# Fitting a minibinder to adenylyl-sulfate kinase

A tyrosine stands on a helix of bacterial adenylyl-sulfate kinase, offering a binder both an aromatic ring and a hydroxyl. Around it lie hydrophobic side chains bordered by polar and charged ones. Our design for this site is a 77-residue minibinder.

Target sequence: MPFVLWFTGLSGSGKSTLADKLHSYLTTKGYRVARLDGDTVRSIFPETGFTRDERNSHIKRVGYLASILEKNGVIVLSSFVSPYIESRDFVRNLCHNFIEVYVATSLEECERRDVKGLYGKARAGQVKNFTGIDDPYEPPHRPELIINTKNRSIDESMDTVISYLRAYL

Starting binder: RRRDGLMTFRELRREMKRFFREEMGPQQPSRREQGRFLLYLVVRYGLDLDEFYSEDVAEDFIVSDDWEDFAERVRRQ

In silico complex, binder last:
């Protein structure tokens, strides 16, 4: 049964790592899987802005792509900050089987990790409109899964997600 | 025809244009972006190529002068 699994959370929270590992897992098992990340989406929708309306519109476009893939029998794995409840709820209503996974790594932990140096640049003013520092992130109210990465390995987080997905596989 | 739940290209194009117009209005993707959306789905997920090369589709891709380069990148994904 196809589904759209949508990872949301701060930059550096571990969203893309989980999505990539899950992509490999499902692909190895023979499922048709689309991985929607920033690079893929920028090749289709290259221009976006930083206002609330612009960010919401971008996520709505990605959500529509995901919904069409789902409707055509493709499992979709999306990893985007997607900071606003409004656009995530819009996407939820487009999809038949929407699975919101909140990767709940705190701002403090993401800054401590700072895996790409982006938080340091944002604090120094070298990157503007950075979600979590300059712009808000709105946690989901009722995600299907919450992944707390502080006390869990990546493999433990994967096991949690895979266990949930067994109803769909 | 949708025997296995797949949309035809004509259905997809019609529904896409309606969706962007009705749900996004002035925030809808450009004609170029809409063309890339359709091309991505055709190339990556195997929609009917005969419908893709119809004259109706040509209007969507006239504004996407790099569509062959885009299609090649999508095939490699």
């Amino acid at each position: 049964m196809p589904f759209v699994l949508w990872f949301t959370g701060l930059s550096g929270s571990g969203k893309s790592t989980l999505a990539d590992k899950l992509h490999s897992y499902l692909t190895t098992k023979g499922y048709r899987v689309a991985r929607l990340d920033g690079d893929t989406v920028r090749s289709i929708f290259p221009e976006t802005g930083f206002t609330r309306d612009e960010r919401n519109s971008h996520i709505k476009r990605v959500g529509y792509l995901a919904s069409i893939l789902e409707k055509n029998g493709v499992i979709v794995l999306s990893s985007f900050v997607s900071p606003y409840i409004e656009s995530r709820d819009f996407v939820r209503n487009l999809c038949h089987n929407f699975i919101e996974v909140y990767v709940a790594t705190s701002l403090e932990e993401c800054e401590r990790r700072d895996v790409k140096g982006l938080y340091g640049k944002a604090r120094a003013g070298q990157v503007k409109n950075f979600t979590g520092i300059d712009d808000p992130y709105e946690p989901p109210h009722r995600p299907e899964l919450i992944i707390n990465t502080k006390n869990r390995s990546i493999d433990e987080s994967m096991d949690t997600v895979i266990s949930y997905l067994r109803a769909y596989l | 025809r949708r025997r296995d739940g797949l949309m035809t290209f004509r259905e997809l194009r019609r529904e896409m244009k309606r969706f962007f117009r009705e749900e996004m209005g002035p925030q809808q993707p450009s004609r170029r972006e809409q063309g890339r959306f359709l091309l991505y789905l055709v190339v990556r997920y195997g929609l009917d190529l005969d419908e893709f090369y119809s004259e109706d589709v040509a209007e969507d891709f006239i504004v996407s002068d790099d569509w062959e380069d885009f299609a090649e990148r999508v095939r490699r994904q």

Nothing here has been tested at the bench: structures and changes in binding alike are computed predictions.

The tyrosine is the target's Tyr64. The binder's first helix lies against it, while the second runs across the target's Ile44, Phe45, Leu65, Ile68 and Leu69 toward a strand carrying Ala34. Mutations always belong to the binder, and each variant is made from and compared with the current lead, the best design so far.

## The end of the second helix

We begin with L6E and Y45L. The binder's Leu6, in a loop, touches the target's Asn72, while Tyr45 reaches from the second helix to the target's Ala34, Leu69 and Val74. This variant is expected to be a much stronger binder and becomes the current lead, carrying both mutations forward. Glu6 has no lasting contact, Leu45 settles against Asn72, and the binder's Tyr40 exchanges the target's Thr40 for Leu69. A smaller residue at 45 may let the helix sit better, although either mutation could be responsible.

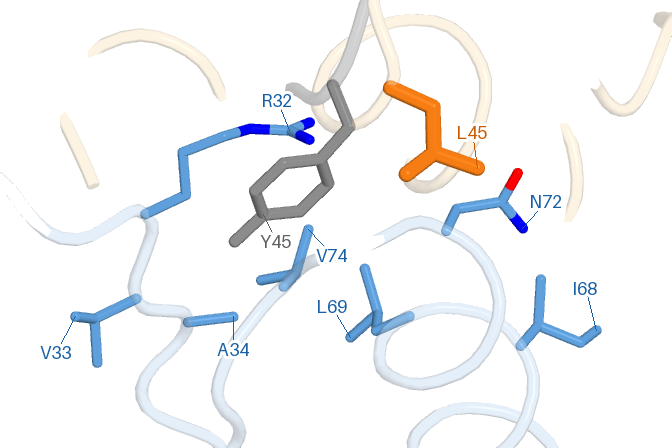
Y45L near the target's Ala34, Leu69, Asn72 and Val74, with the old side chain gray, the new one orange and target residues blue. These views use one predicted model apiece and draw its polar contacts as dashes; the description keeps to bonds found in a majority of the models.

Next come F20L and R44H. The binder's Phe20 rests against the target's Tyr64, and Arg44 touches the target's Ala34 and hydrogen-bonds to the backbone of Val33. The result is expected to be a far weaker binder. Leu20 loses the tyrosine. His44 keeps Ala34 and adds Leu69, but trades the Val33 bond for a backbone bond with Arg32. Both replacements may lack the necessary reach.

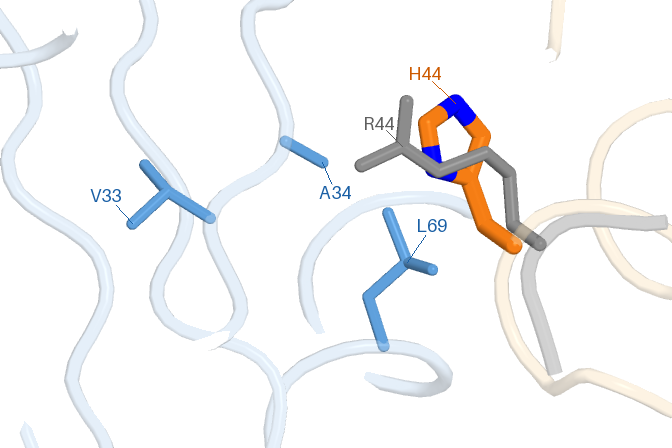
R44H beside the target's Val33, Ala34 and Leu69.

## The first helix and the binder's outer surface

E15D and D60E each alter an acidic side chain's length. The binder's Glu15 makes a backbone hydrogen bond with the target's Tyr64, whereas Asp60, in the fourth helix, has no regular partner on the target. Expected to be a stronger binder, this variant takes over as the current lead with both mutations. Asp15 keeps the bond and Glu60 remains unengaged, so the contacts do not explain the gain.

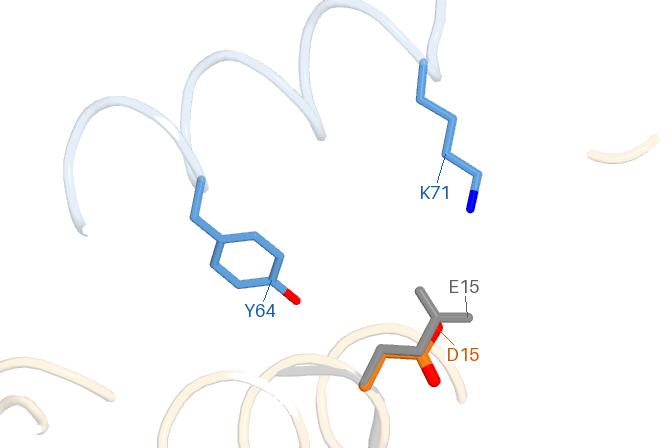
E15D with the target's Tyr64 and Lys71.

L12I and D15E change the binder's Leu12, which touches the target's Ile68, and Asp15, bonded to Tyr64. Binding is expected to be about as strong as before, and the current lead stays. Ile12 loses Ile68, Glu15 retains the bond, and the binder's Glu6 finds a salt bridge with the target's Arg32. Unless these effects cancel, position 15 accepts either acid.

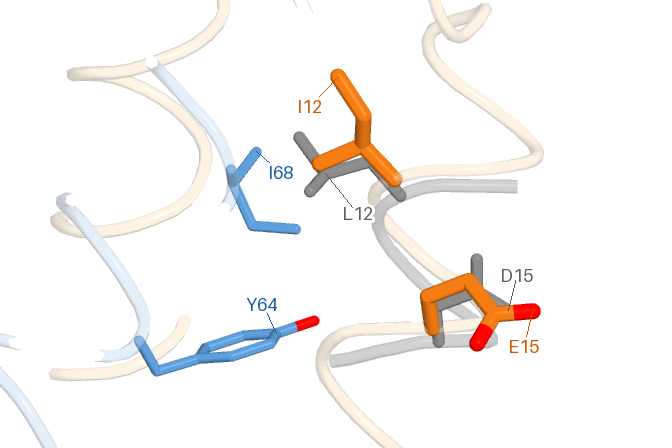
L12I and D15E near the target's Tyr64 and Ile68.

## The hydrophobic patch and its edges

Y40F removes the hydroxyl from a binder ring lying against the target's Ile44, Leu65 and Leu69. With it comes F70L, in the fifth helix, where Phe70 meets the target's Ser43 and Ile44. Together they give what is expected to be a weaker binder. Phe40 swaps Leu69 for the target's Thr40, and Leu70 keeps only Ser43. Poorer coverage of the hydrophobic surface is a plausible cause.

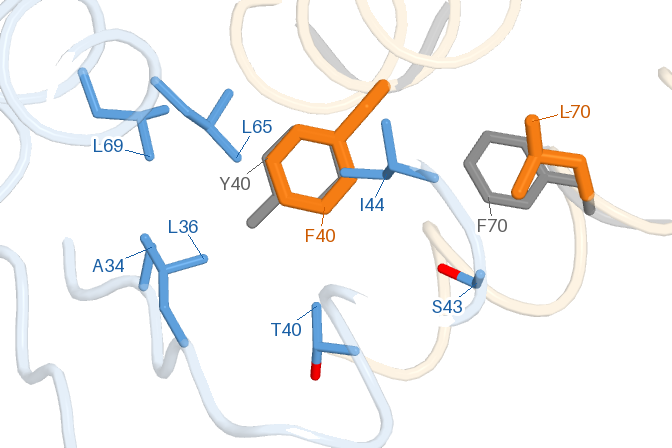
Y40F and F70L among the target's Thr40, Ser43, Ile44, Leu65 and Leu69.

M16P and L41N affect both main helices. The binder's Met16 lies against the target's Tyr64 and shares a backbone hydrogen bond with it; Leu41 nestles among the target's Leu65, Ile68 and Leu69. A much weaker binder is expected, and no reliable bound arrangement emerges. Either mutation might suffice: proline disrupts helices, and asparagine brings a polar amide to a greasy surface.

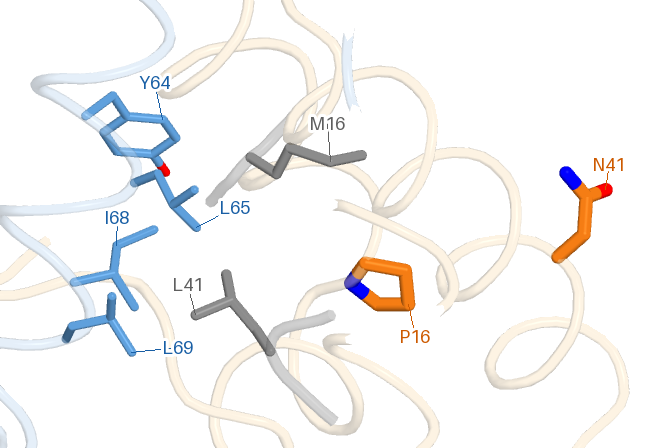
M16P and L41N near the target's Tyr64, Leu65, Ile68 and Leu69, with the variant laid onto the earlier design's pose.

E33K and L45K place lysines at opposite ends of the second helix. The binder's Glu33 touches the target's Phe45 and Pro46 and forms a salt bridge with Arg61, while Leu45 meets the target's Asn72. This pair is expected to make a far weaker binder. The whole binder sits differently, with Lys33 bonded to the backbone of the target's Ser43 and Lys45 unengaged. Reversing the charge opposite Arg61 probably contributes.

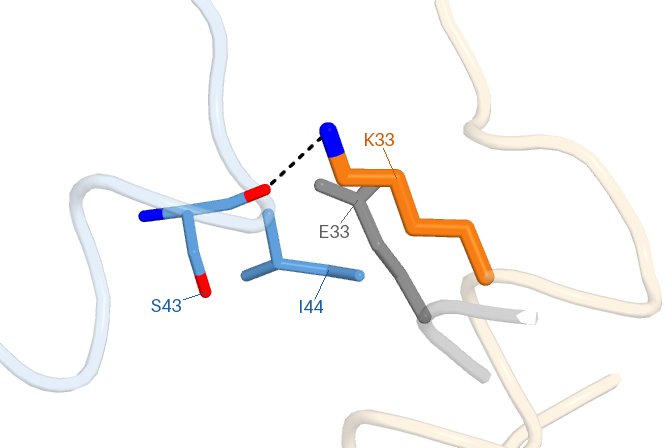
E33K near the target's Ser43 and Ile44, with the old binder laid onto the new pose.

In F20V with R36Y, the binder residues replaced are Phe20, against the target's Tyr64, and Arg36, against the target's Ile44. The variant is expected to be a weaker binder. Tyr36 preserves the Ile44 contact, but Val20 misses Tyr64, as leucine did. Suspicion therefore falls on the missing ring at 20.

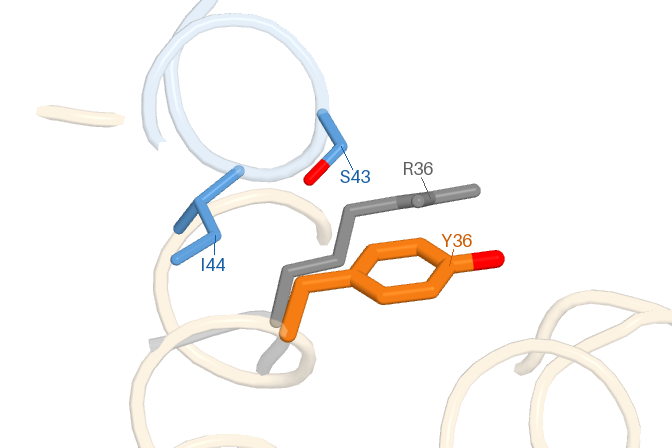
R36Y beside the target's Ser43 and Ile44.

## The polar rims

Consider M24K with L45N. The binder's Met24 ends the first helix against the target's Ser57 and Arg61, and Leu45 touches Asn72. Here the expectation is a much weaker binder. Asn45 does hydrogen-bond to Asn72, but Lys24 finds no stable partner and the binder's Phe20 loses Tyr64. Arg61 may repel the lysine, and the new hydrogen bond may not repay the loss of leucine's nonpolar surface.

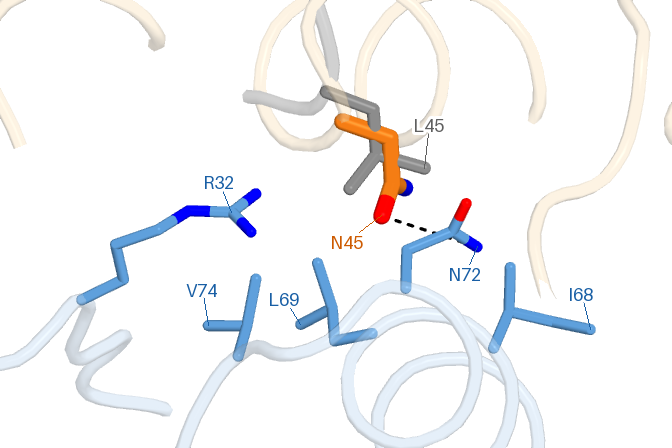
L45N near the target's Ile68, Leu69, Asn72 and Val74.

M24Q revisits that methionine beside the target's Ser57 and Arg61, joined by Q77S at the binder's C-terminus, where Gln77 only grazes the target's Thr40. The variant is expected to be neither a stronger nor a weaker binder, so the current lead remains. Gln24 hydrogen-bonds to Arg61 and the Ser57 backbone, while Ser77 is free of the target. A long, uncharged side chain seems to suit position 24 even when polar.

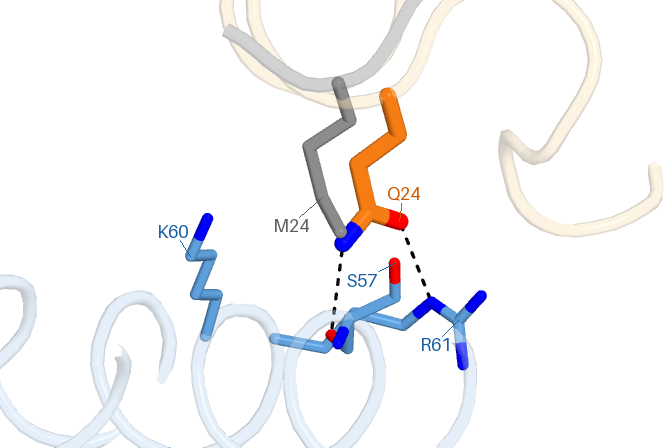
M24Q with the target's Ser57, Lys60 and Arg61.

L12I returns alongside L45Y, replacing the binder leucines that touch the target's Ile68 and Asn72, respectively. This combination is expected to be a far weaker binder. Ile12 keeps Ile68. Tyr45 reaches the target's Ala34 and Leu69 and makes a backbone bond with Arg32, while the binder's Tyr40 loses Leu69. Since L12I was tolerated in an earlier pairing, Tyr45 is the likelier cause.

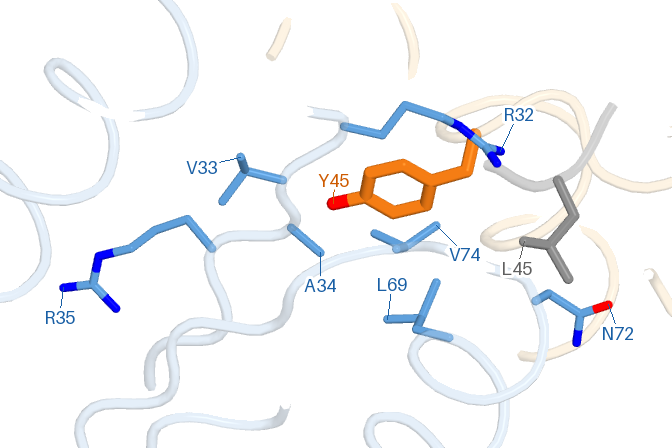
L45Y near the target's Arg32, Ala34, Leu69 and Asn72.

## Around the target's tyrosine

F37R and L41M change the middle of the second helix. The binder's Phe37 spans the target's Phe45, Tyr64, Leu65 and Ile68, and Leu41 adjoins Leu65, Ile68 and Leu69. The outcome is expected to be a much weaker binder. Met41 retains leucine's partners, but Arg37 loses Tyr64 and Ile68 and approaches the target's Arg61. A positive charge on a hydrophobic patch, near another positive charge, probably explains much of the loss.

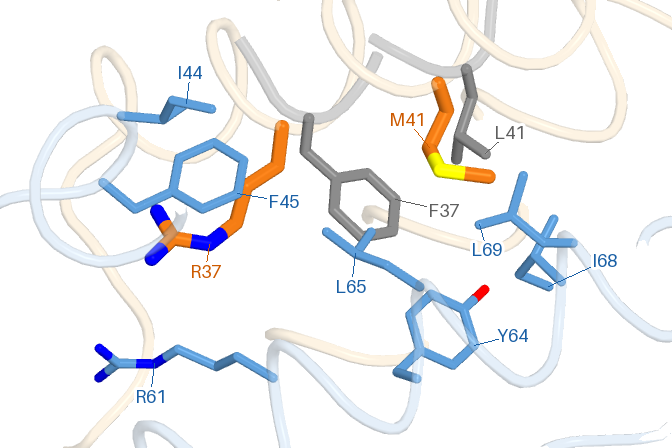
F37R and L41M among the target's Phe45, Arg61, Tyr64, Leu65, Ile68 and Leu69.

F19M and F20I remove adjacent rings from the first helix. Both touch the target's Tyr64, and Phe19 also reaches the target's Phe90 and Leu94. We expect a weaker binder from this pair. Met19 keeps only Tyr64, Ile20 has no persistent contact, and the binder's Asp15 and Met16 lose their backbone bonds with the tyrosine. Broad aromatic faces appear to hold this region better than aliphatic chains.

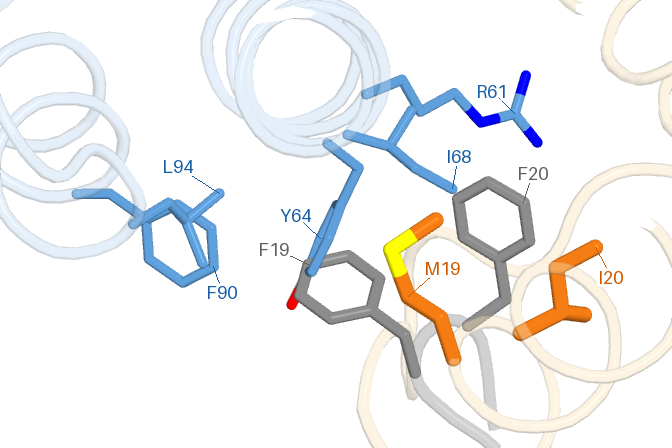
F19M and F20I near the target's Tyr64, Phe90 and Leu94.

## The ends and flanks of the main helices

E23Q neutralizes the binder's Glu23, which lies against the target's Phe90, while L45Y again replaces the leucine beside Asn72. A far weaker binder is expected. Gln23 keeps Phe90. Tyr45 meets the target's Leu69 and Val74, and the neighboring binder residue Arg44 loses its bond to the Val33 backbone. The bulky ring may be unsettling this end of the helix.

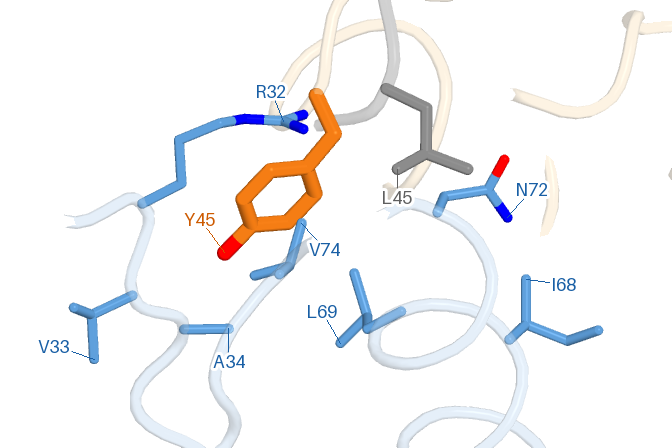
L45Y beside the target's Val33, Leu69, Asn72 and Val74.

M16R and M24S replace the binder's Met16, against the target's Tyr64, and Met24, against Ser57 and Arg61. This variant is expected to be a much weaker binder, and its position on the target cannot be predicted with confidence. Arginine may bring charge where nonpolar packing is needed, and serine may be too short, but the effects cannot be separated.

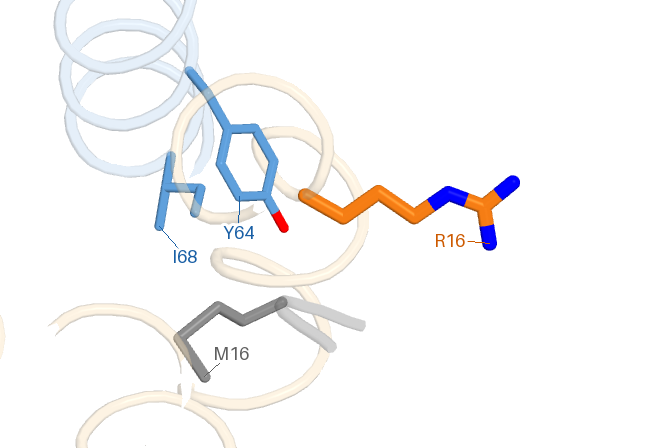
M16R near the target's Tyr64 and Ile68, with the variant laid onto the earlier design's pose.

Q27D alters the loop between the main helices, where the binder's Gln27 hydrogen-bonds to the target's Ser57 and makes a backbone bond with Arg61. R36T accompanies it, shortening the residue against the target's Ile44. Little change in binding strength is expected, and the current lead is kept. Asp27 loses Ser57 but retains the backbone bond, and Thr36 still touches Ile44. Neither original side chain seems essential.

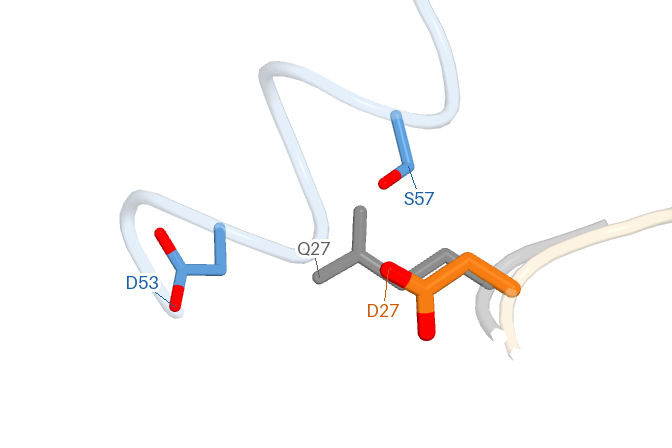
Q27D near the target's Asp53 and Ser57.

D4L and M16L introduce leucines at the binder's Asp4, a loop residue with no settled contact, and Met16, against the target's Tyr64. The pair is expected to yield a weaker binder. Leu4 remains unengaged and Leu16 keeps methionine's contacts, but the binder's Phe20 loses Tyr64 and Leu12 loses Ile68. Branching at 16 may disturb these neighbors, though D4L could also contribute.

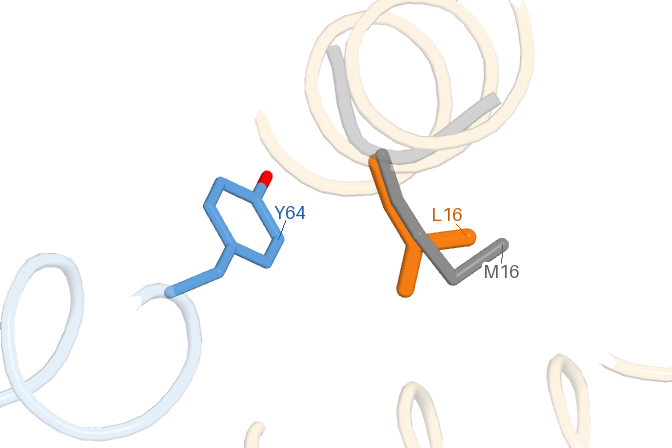
M16L against the target's Tyr64.

D15E with L45Y changes the binder's Asp15, bonded to the target's Tyr64, and Leu45, beside Asn72. This is expected to be a far weaker binder. Glu15 exchanges its bond for a salt bridge with the target's Lys71. Tyr45 reaches the target's Arg32, Ala34, Leu69 and Val74, while the binder's Tyr40 loses Leu69 and Arg44 loses Ala34. Restoring Tyr45 comes with a large predicted loss whichever mutation accompanies it, suggesting that its extra contacts come at the expense of overall fit.

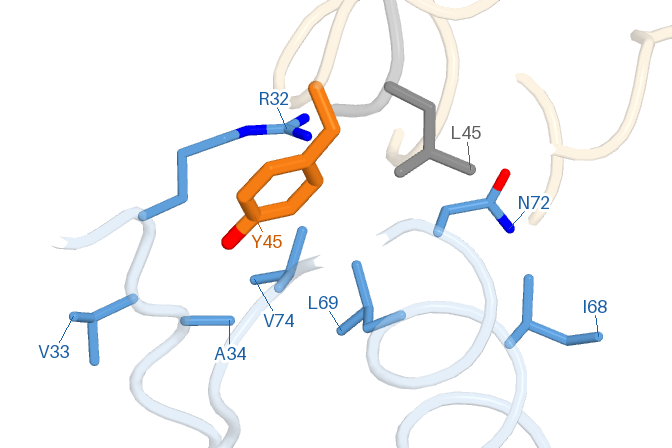
L45Y among the target's Arg32, Ala34, Leu69 and Val74.

## What the site asks of a binder

The best design carries L6E, E15D, Y45L and D60E. It is expected to be a much stronger binder than the starting design, and its interface is predicted with confidence.

Final binder: RRRDGEMTFRELRRDMKRFFREEMGPQQPSRREQGRFLLYLVVRLGLDLDEFYSEDVAEEFIVSDDWEDFAERVRRQ

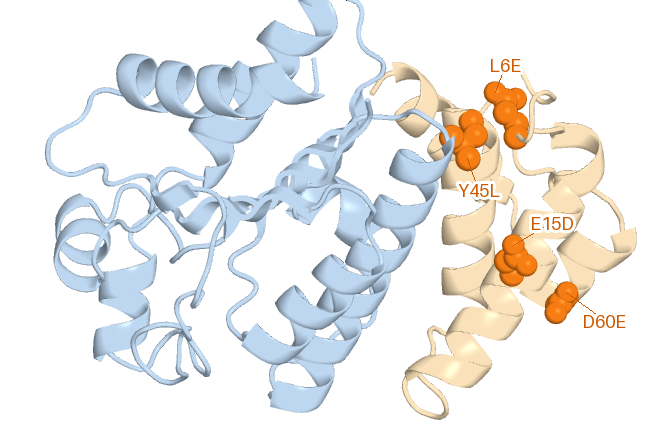
The final complex, with the target pale blue, the binder pale orange and side chains that differ from the start shown as orange spheres.

The predictions favor surrounding the target's Tyr64 with the binder's Met16, Phe19, Phe20 and Phe37. They also favor Tyr40 and Leu41 over the target's Leu65 and Leu69, with Phe70 beside Ile44. Because the mutations come in pairs, these individual preferences remain inferences.

At the edges, the favored binder has leucine at 45 beside the target's Asn72 and arginine at 44 reaching the Val33 backbone. Near the target's Arg61, it has glutamate at 33 and methionine or glutamine at 24. Binder positions 12, 15, 27, 36 and 77 appear more forgiving.

The predictions argue against aliphatic replacements for the binder's Phe20, proline or charge at 16, polar residues on the hydrophobic patch, and positive charges facing the target's Arg61. At binder position 45 they consistently favor leucine over tyrosine, even though the larger ring touches more of the target.